# Design review: a nanobody against a Lactobacillus N-acetyltransferase

The target was an N-acetyltransferase from Lactobacillus, possibly a single domain of it.

Target sequence: MYNPQDPHQFFETYDNNDVLVCRWTMDQIDRKDGTVWVMNHFFFVPTEDSKKSMPRLLDDEMDTVLDIAKESGYPIWPLDPLIIDYFEKHPEFHQIWYHRPFKR

Starting nanobody, numbered sequentially rather than by an antibody scheme: DVQLVESGGGLVQAGGSLRLSCAASGFWAYSQFWYWGRQAPGKGREWVSDIMSPPLQMYYASSVKGRFTISRDNAKNTLYLQMNNLKPEDTALYYCVKEDYIHYWYAFVWGQGTQVTVSS

Backbone model:
Amino acid sequence: MYNPQDPHQFFETYDNNDVLVCRWTMDQIDRKDGTVWVMNHFFFVPTEDSKKSMPRLLDDEMDTVLDIAKESGYPIWPLDPLIIDYFEKHPEFHQIWYHRPFKR
Amino acid sequence: DVQLVESGGGLVQAGGSLRLSCAASGFWAYSQFWYWGRQAPGKGREWVSDIMSPPLQMYYASSVKGRFTISRDNAKNTLYLQMNNLKPEDTALYYCVKEDYIHYWYAFVWGQGTQVTVSS
Repeated sequence: MYNPQDPHQFFETYDNNDVLVCRWTMDQIDRKDGTVWVMNHFFFVPTEDSKKSMPRLLDDEMDTVLDIAKESGYPIWPLDPLIIDYFEKHPEFHQIWYHRPFKR
Repeated sequence: DVQLVESGGGLVQAGGSLRLSCAASGFWAYSQFWYWGRQAPGKGREWVSDIMSPPLQMYYASSVKGRFTISRDNAKNTLYLQMNNLKPEDTALYYCVKEDYIHYWYAFVWGQGTQVTVSS
């Protein structure tokens, strides 16, 4: 659960059988160009059940990430290729993407 | 295209030191952003340190601040990570990532990584 007083956030996602399927952190770092949330430690636990539910779970997880960016006013730095691919394909993340690649 | 090759990993005892290198080859536009990440089993990818310029700025994750030093050598087009006072929790595959303005579809080029294993 997001706590706006804590610069270090920890998230876990469980399947319908209370089995852990995903975890990540979001950690504030202060830079000269502003404060940024780094998405550290994104880990997907690959099981047959988690693979089936991952697209829905990822949508829910990224909604949380987007809400945190909007509420805090800080951009998000994705590190994991799965998250980077998600950001690329969903235009609503382009405005909050720290160091978003673009053609000049 | 830019390619990144990491080296300098290995097995080291706790308290020891290693120096990682990330050599960039091929053609690339001037880059302002270069970083080290690491991936340990069960933890996913974690940002470790990055270097930005101009102006020159270095940033470190709290878990490594004071122990790791990032630097670059522009003549050799190489990024370094000096790792001192290593701990078992530093065990991971260390990879470098470099921004590529030439690569239209996506900004970042990744290296394959170099394994660092710290025994207690």

All structures and binding changes were computed predictions, not laboratory measurements.

## 1. F33L/E99S

In the starting nanobody, the first parent, CDR1 residue F33 rested on target W77 and H99, while CDR3 residue E99 grazed that histidine. Applied to this binder, F33L/E99S was predicted to be highly detrimental to binding. No reliable pose emerged, and the parent was kept. Losing the aromatic ring was a plausible cause, although the mutations were not separated.

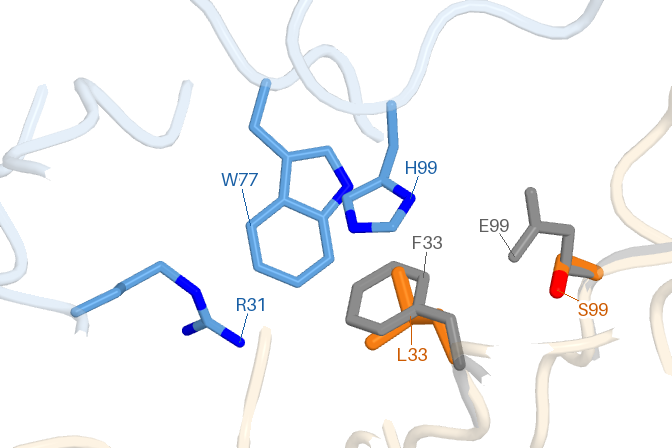
F33L/E99S laid onto the parent's pose near target R31, W77 and H99, with old side chains gray, new ones orange and target residues blue. These views use one predicted model apiece and draw its polar contacts as dashes; only those that persist from model to model count as bonds in the text.

## 2. E99N/Y101W

Both mutations fell in CDR3, where E99 brushed target H99 and Y101 had no steady partner. The variant's predicted grip was far looser than before, and it was dropped. It could not be placed with confidence, a result the sparse original contacts did not explain.

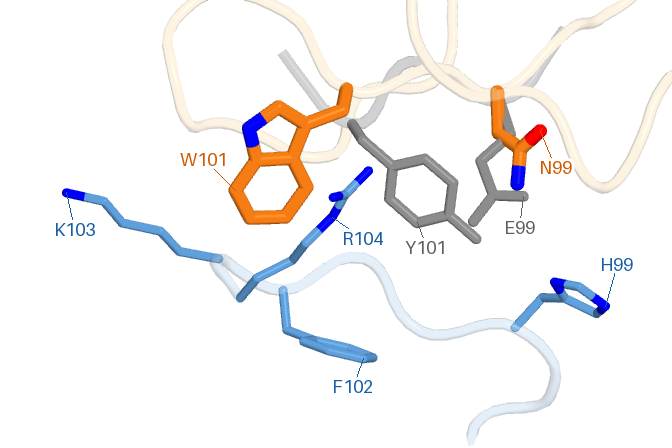
E99N/Y101W laid onto the parent's pose, with target H99, F102, K103 and R104.

## 3. M52D/P54D

In CDR2, M52 lightly touched target R31, D33, Y98 and H99, while P54 made no consistent contact. In a word, the prediction for M52D/P54D was "better", and it became the parent.

D52 formed a salt bridge with target R31, and D54 remained without a steady partner. Binder Q57 lost its packing on target K32, as did binder Y106 on target P101. Placing a carboxylate beside a basic loop probably outweighed those losses, though neither mutation was tested alone.

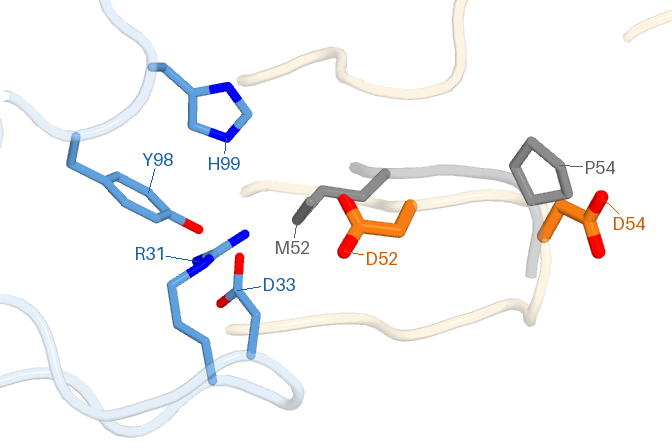
M52D/P54D, with target R31, D33, Y98 and H99.

## 4. F33V

This mutation replaced the CDR1 ring lying against target W77 and H99 with a small, branched side chain. F33V was predicted to be severely detrimental to binding and was not kept. No dependable pose was found. Valine is also hydrophobic, so the site likely needed the reach or flat face of phenylalanine.

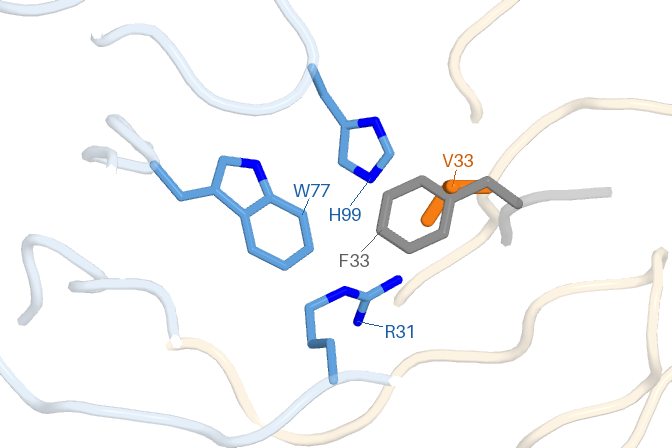
F33V, with target R31, W77 and H99.

## 5. E99Y/F108P

In the parent's CDR3, E99 had no stable contact and F108 leaned on target H99. The variant's modelled grip was tighter than before, and both mutations were carried forward.

Y99 packed against target H99 and hydrogen-bonded to its backbone, while P108 settled on target P101. The pair may have worked together, with tyrosine taking over the aromatic contact and proline restraining the loop.

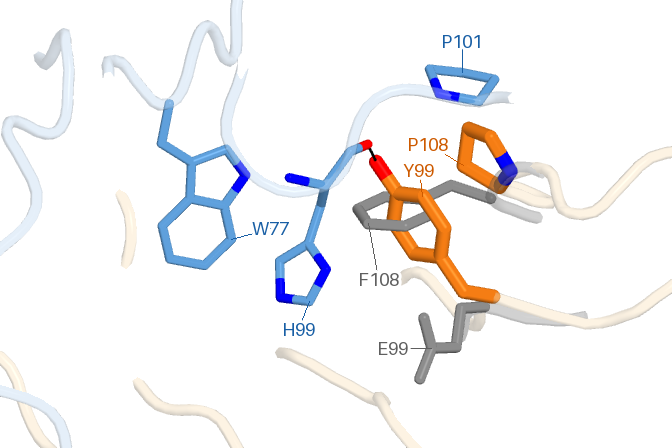
E99Y/F108P, with target W77, H99 and P101.

## 6. Y106N

CDR3 residue Y106 lay against target F102, and their backbones were hydrogen-bonded. Summed up in a word, the predicted result was "worse", so the parent stood.

N106 held no steady contact. Binder R45 and P108 lost their packing on target L79 and P101, respectively, and binder Y104 lost its backbone bond to target R104. The ring probably helped hold CDR3 in register along the target's C-terminal tail.

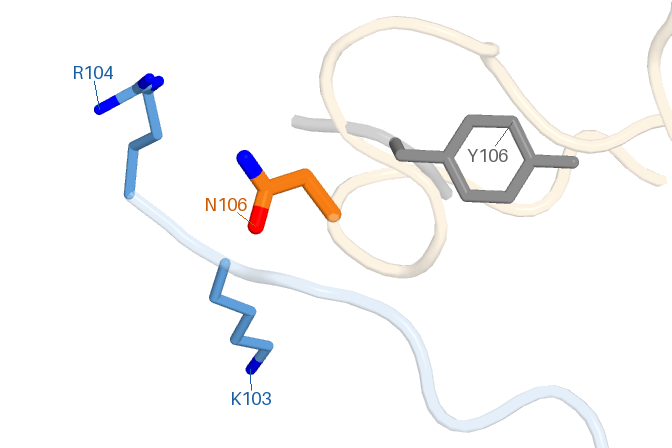
Y106N, with the parent laid onto the new pose near target K103 and R104.

## 7. F33H/W105E

Binder F33 sat against target W77 and H99, and CDR3 residue W105 spanned target P101, F102 and K103. Applied together, the mutations were predicted to be very harmful to binding and were discarded. The complex had no convincing arrangement. Both made a packing residue more polar, and either could have been responsible.

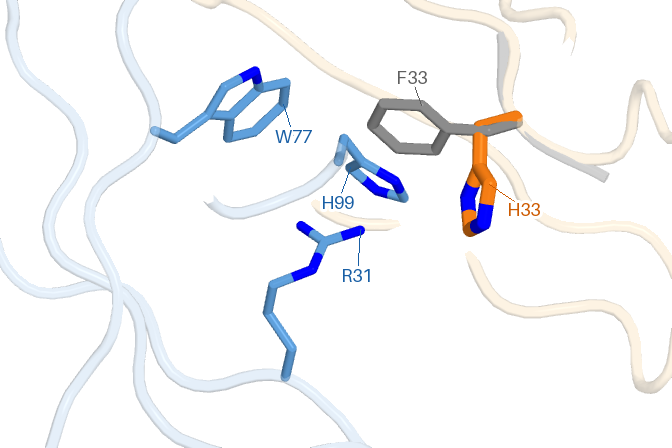
F33H laid onto the parent's pose, with target R31, W77 and H99.

## 8. D52E/Y59R

In CDR2, D52 formed a salt bridge with target R31, while Y59 lay along that arginine and hydrogen-bonded to the backbone of target K32. The expected grip was much looser than before, and the parent remained. No pose was trustworthy. The new arginine may have been repelled by the basic loop, or the longer glutamate may have misplaced its charge.

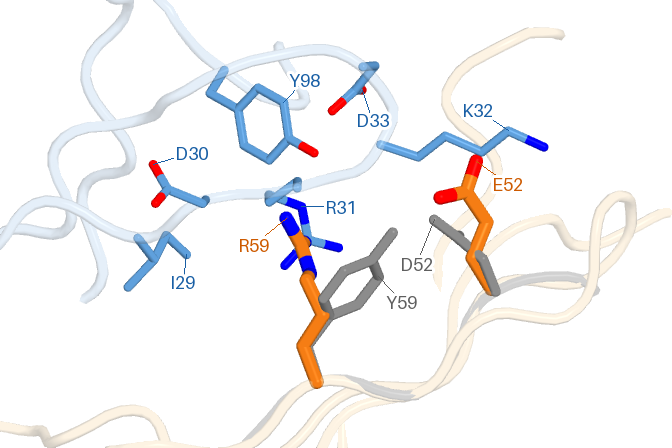
D52E/Y59R laid onto the parent's pose, with target I29 through D33 and Y98.

## 9. D52Y/Y104A

Binder D52 paired with target R31, and CDR3 residue Y104 shared a backbone hydrogen bond with target R104. Put briefly, the prediction was "far worse", and the pair was set aside. The binder's placement was uncertain. Trading a salt bridge for a bulky ring was a possible cause, but this variant alone could not apportion blame.

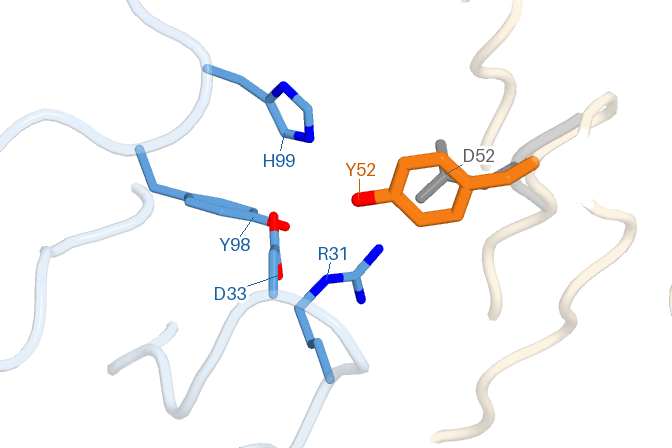
D52Y laid onto the parent's pose, with target R31, D33, Y98 and H99.

## 10. Y35K

CDR1 residue Y35 nestled against target W77 and L79. In this parent, Y35K was predicted to be strongly detrimental to binding and was rejected. No clear binding mode appeared, probably because lysine brought a charge into a hydrophobic patch, where shedding water is costly.

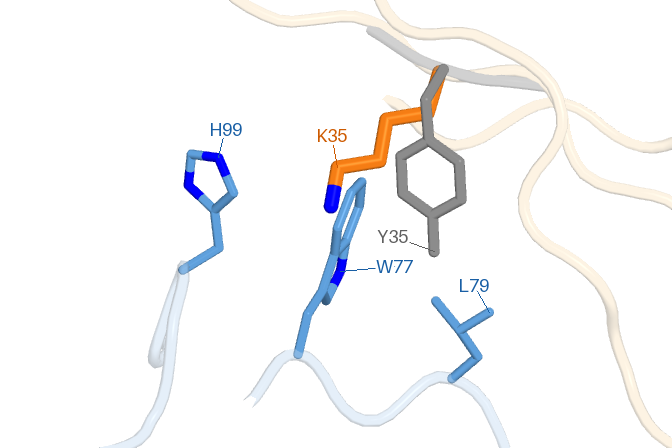
Y35K laid onto the parent's pose, with target W77, L79 and H99.

## 11. Y104A

Binder Y104, bonded through its backbone to target R104, was now mutated alone. The variant's computed grip was tighter than before, and it became the parent.

A104 kept the same bond, so the contacts did not explain the gain, though they suggested the ring was dispensable. The result also pointed to D52Y as the damaging mutation in variant 9.

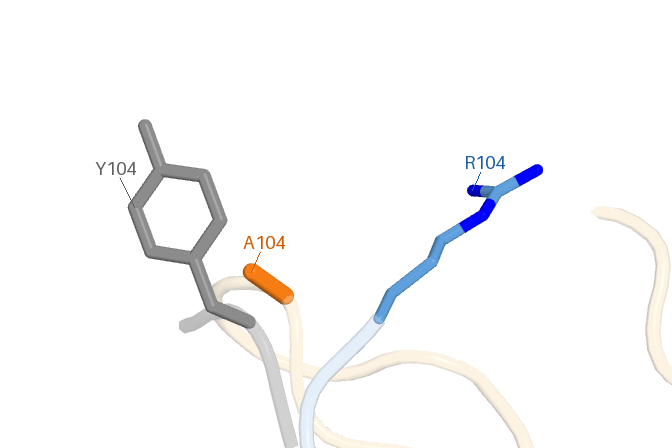
Y104A, with target R104.

## 12. D50W/D54E

In CDR2, D50 made a salt bridge with target R31, and D54 skimmed target K32. The short verdict from the prediction was "much worse", and neither mutation was retained. The variant had no credible pose. Tryptophan removed a charge partner and added bulk, making it the likelier culprit, although D54E could have contributed.

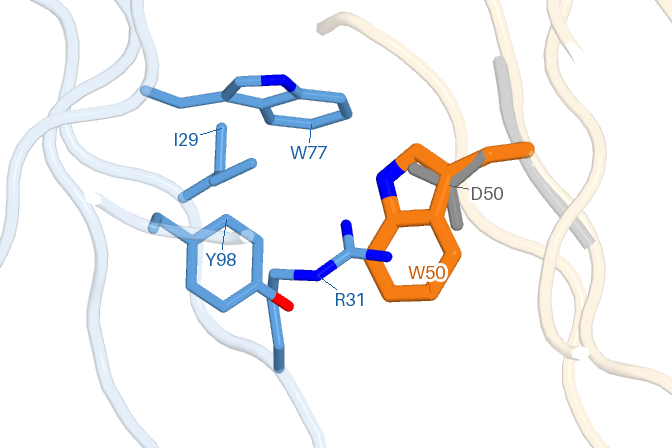
D50W laid onto the parent's pose, with target I29, R31, W77 and Y98.

## 13. Y35I/Y59D

Binder Y35 contacted target W77 and L79, while binder Y59 engaged target R31 and the K32 backbone. Y35I/Y59D was predicted to be highly detrimental to binding, leaving the parent in place.

I35 reached only target W77. D59 still lay against target R31 and gained a salt bridge to it, but gave up the backbone bond. Binder Q57 regained target K32, whereas binder R45, Y99 and W105 lost packing on target L79, H99 and F102, respectively. The added charge pair apparently could not offset such widespread loosening.

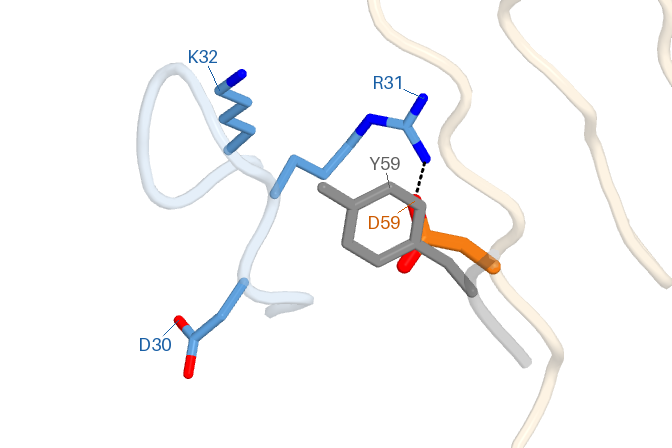
Y59D, with target D30, R31 and K32.

## 14. I102P

CDR3 residue I102 had no lasting contact with the target. The variant's predicted grip was far looser than before, and it was abandoned.

The proline found no steady partner either. Binder A104 and Y106 lost their backbone bonds to target R104 and F102, and Y106 also lost a hydrogen bond to target H99. New packing by binder Q57 on target K32 and binder W110 on target I84 did not compensate. Proline's restricted backbone probably bent CDR3 away from the tail.

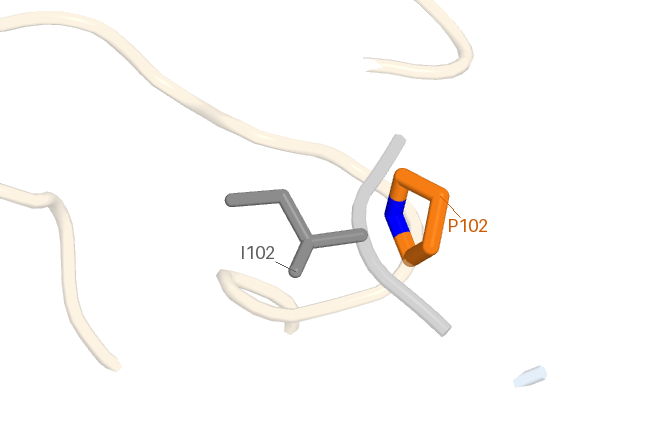
I102P, with no target residue close enough to be drawn.

## 15. D50T/A104Y

Binder D50 paired with target R31, and binder A104 bonded to the backbone of target R104. In short, the computed outcome was "far worse", so the parent was kept. No pose could be assigned reliably. Because A104Y merely restored a tyrosine tolerated in the previous parent, the collapse pointed to D50T, most likely through loss of the salt bridge.

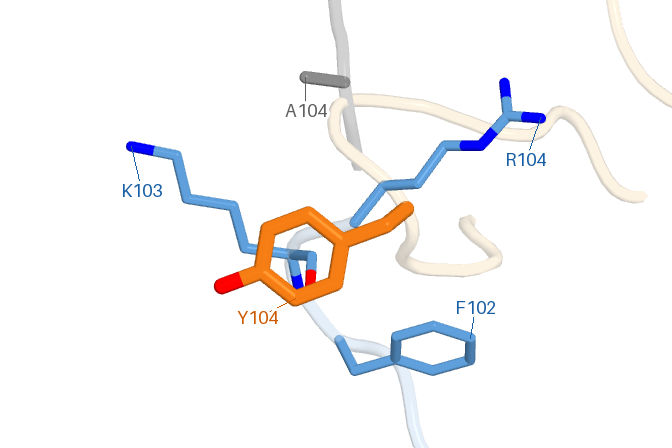
A104Y laid onto the parent's pose, with target F102, K103 and R104.

## 16. Y35L/H103G

Binder Y35 rested on target W77 and L79, while CDR3 residue H103 had no regular partner. Applied to this binder, Y35L/H103G was predicted to be beneficial for binding, and both mutations were adopted.

L35 packed only on target W77, and G103 just reached target R104. Binder R45 gained a hydrogen bond to the backbone of target L79, binder Y99 gained one to target W77, and binder W47 picked up target V38. Leucine may have let its neighbours settle closer, or glycine may have eased the CDR3 turn. Smaller size at 35 was no guarantee, given the result for Y35I/Y59D.

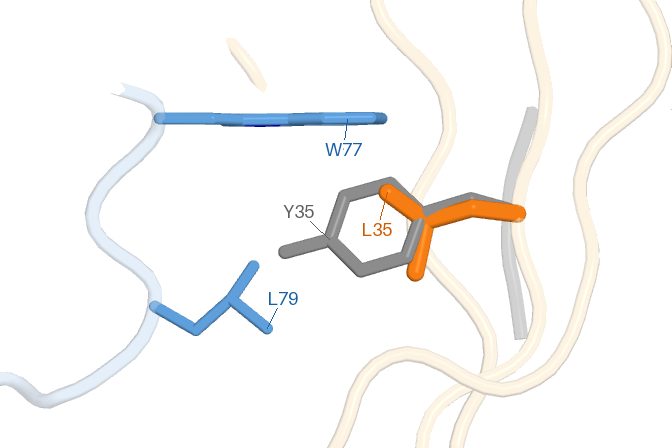
Y35L, with target W77 and L79.

## 17. W105S/P108G

In CDR3, W105 covered target P101, F102 and K103, while P108 made only glancing contact with target P101. The modelled grip was much looser than before, and the variant was dropped. It had no well-defined pose. Removing the broad indole surface, making the loop more flexible, or both could have accounted for this.

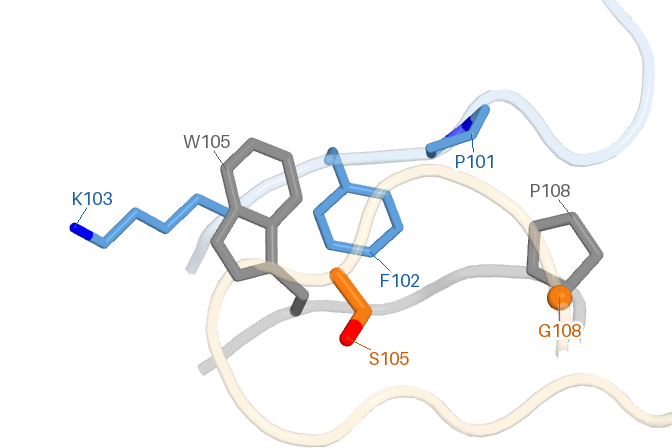
W105S/P108G laid onto the parent's pose, with target P101, F102 and K103.

## The best design and what the predictions favored

Variant 16 was the best overall, with predicted binding far better than the starting nanobody's. It carried Y35L/M52D/P54D/E99Y/H103G/Y104A/F108P, and its interface was modelled with confidence.

Final sequence: DVQLVESGGGLVQAGGSLRLSCAASGFWAYSQFWLWGRQAPGKGREWVSDIDSDPLQMYYASSVKGRFTISRDNAKNTLYLQMNNLKPEDTALYYCVKYDYIGAWYAPVWGQGTQVTVSS

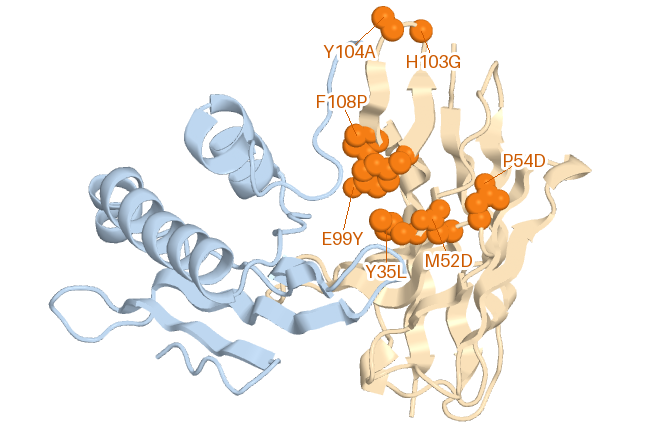
The final complex, with the target pale blue, the binder pale orange and side chains that differ from the start as orange spheres.

Around target W77 and H99, the predictions favored aromatic and hydrophobic side chains: phenylalanine at binder position 33, leucine or tyrosine at 35, and tyrosine at 99, which arrived together with proline at 108. Framework residues K43, R45, E46, W47 and W110 extended the interface over target residues including N40, H41, L79 and I84, but were never varied.

At the target's basic R31–K32 loop, they favored aspartates at binder positions 50 and 52, with tyrosine at 59. In the final model, D50 paired with target R31, while D52 had switched to target K32, which also bonded to the backbones of binder S53 and D54.

Along the target's P101–R104 tail, they favored a CDR3 able to pair backbone to backbone, with aromatic W105 and Y106 supplying packing and small residues sufficing at binder positions 103 and 104.

The predictions argued against shrinking binder F33 or Y106, putting lysine at 35, removing the acids at 50 or 52, and placing proline at 102, even though that position had no steady target contact. Replacing binder Y59 or W105 also looked risky, although that evidence came only from paired mutations.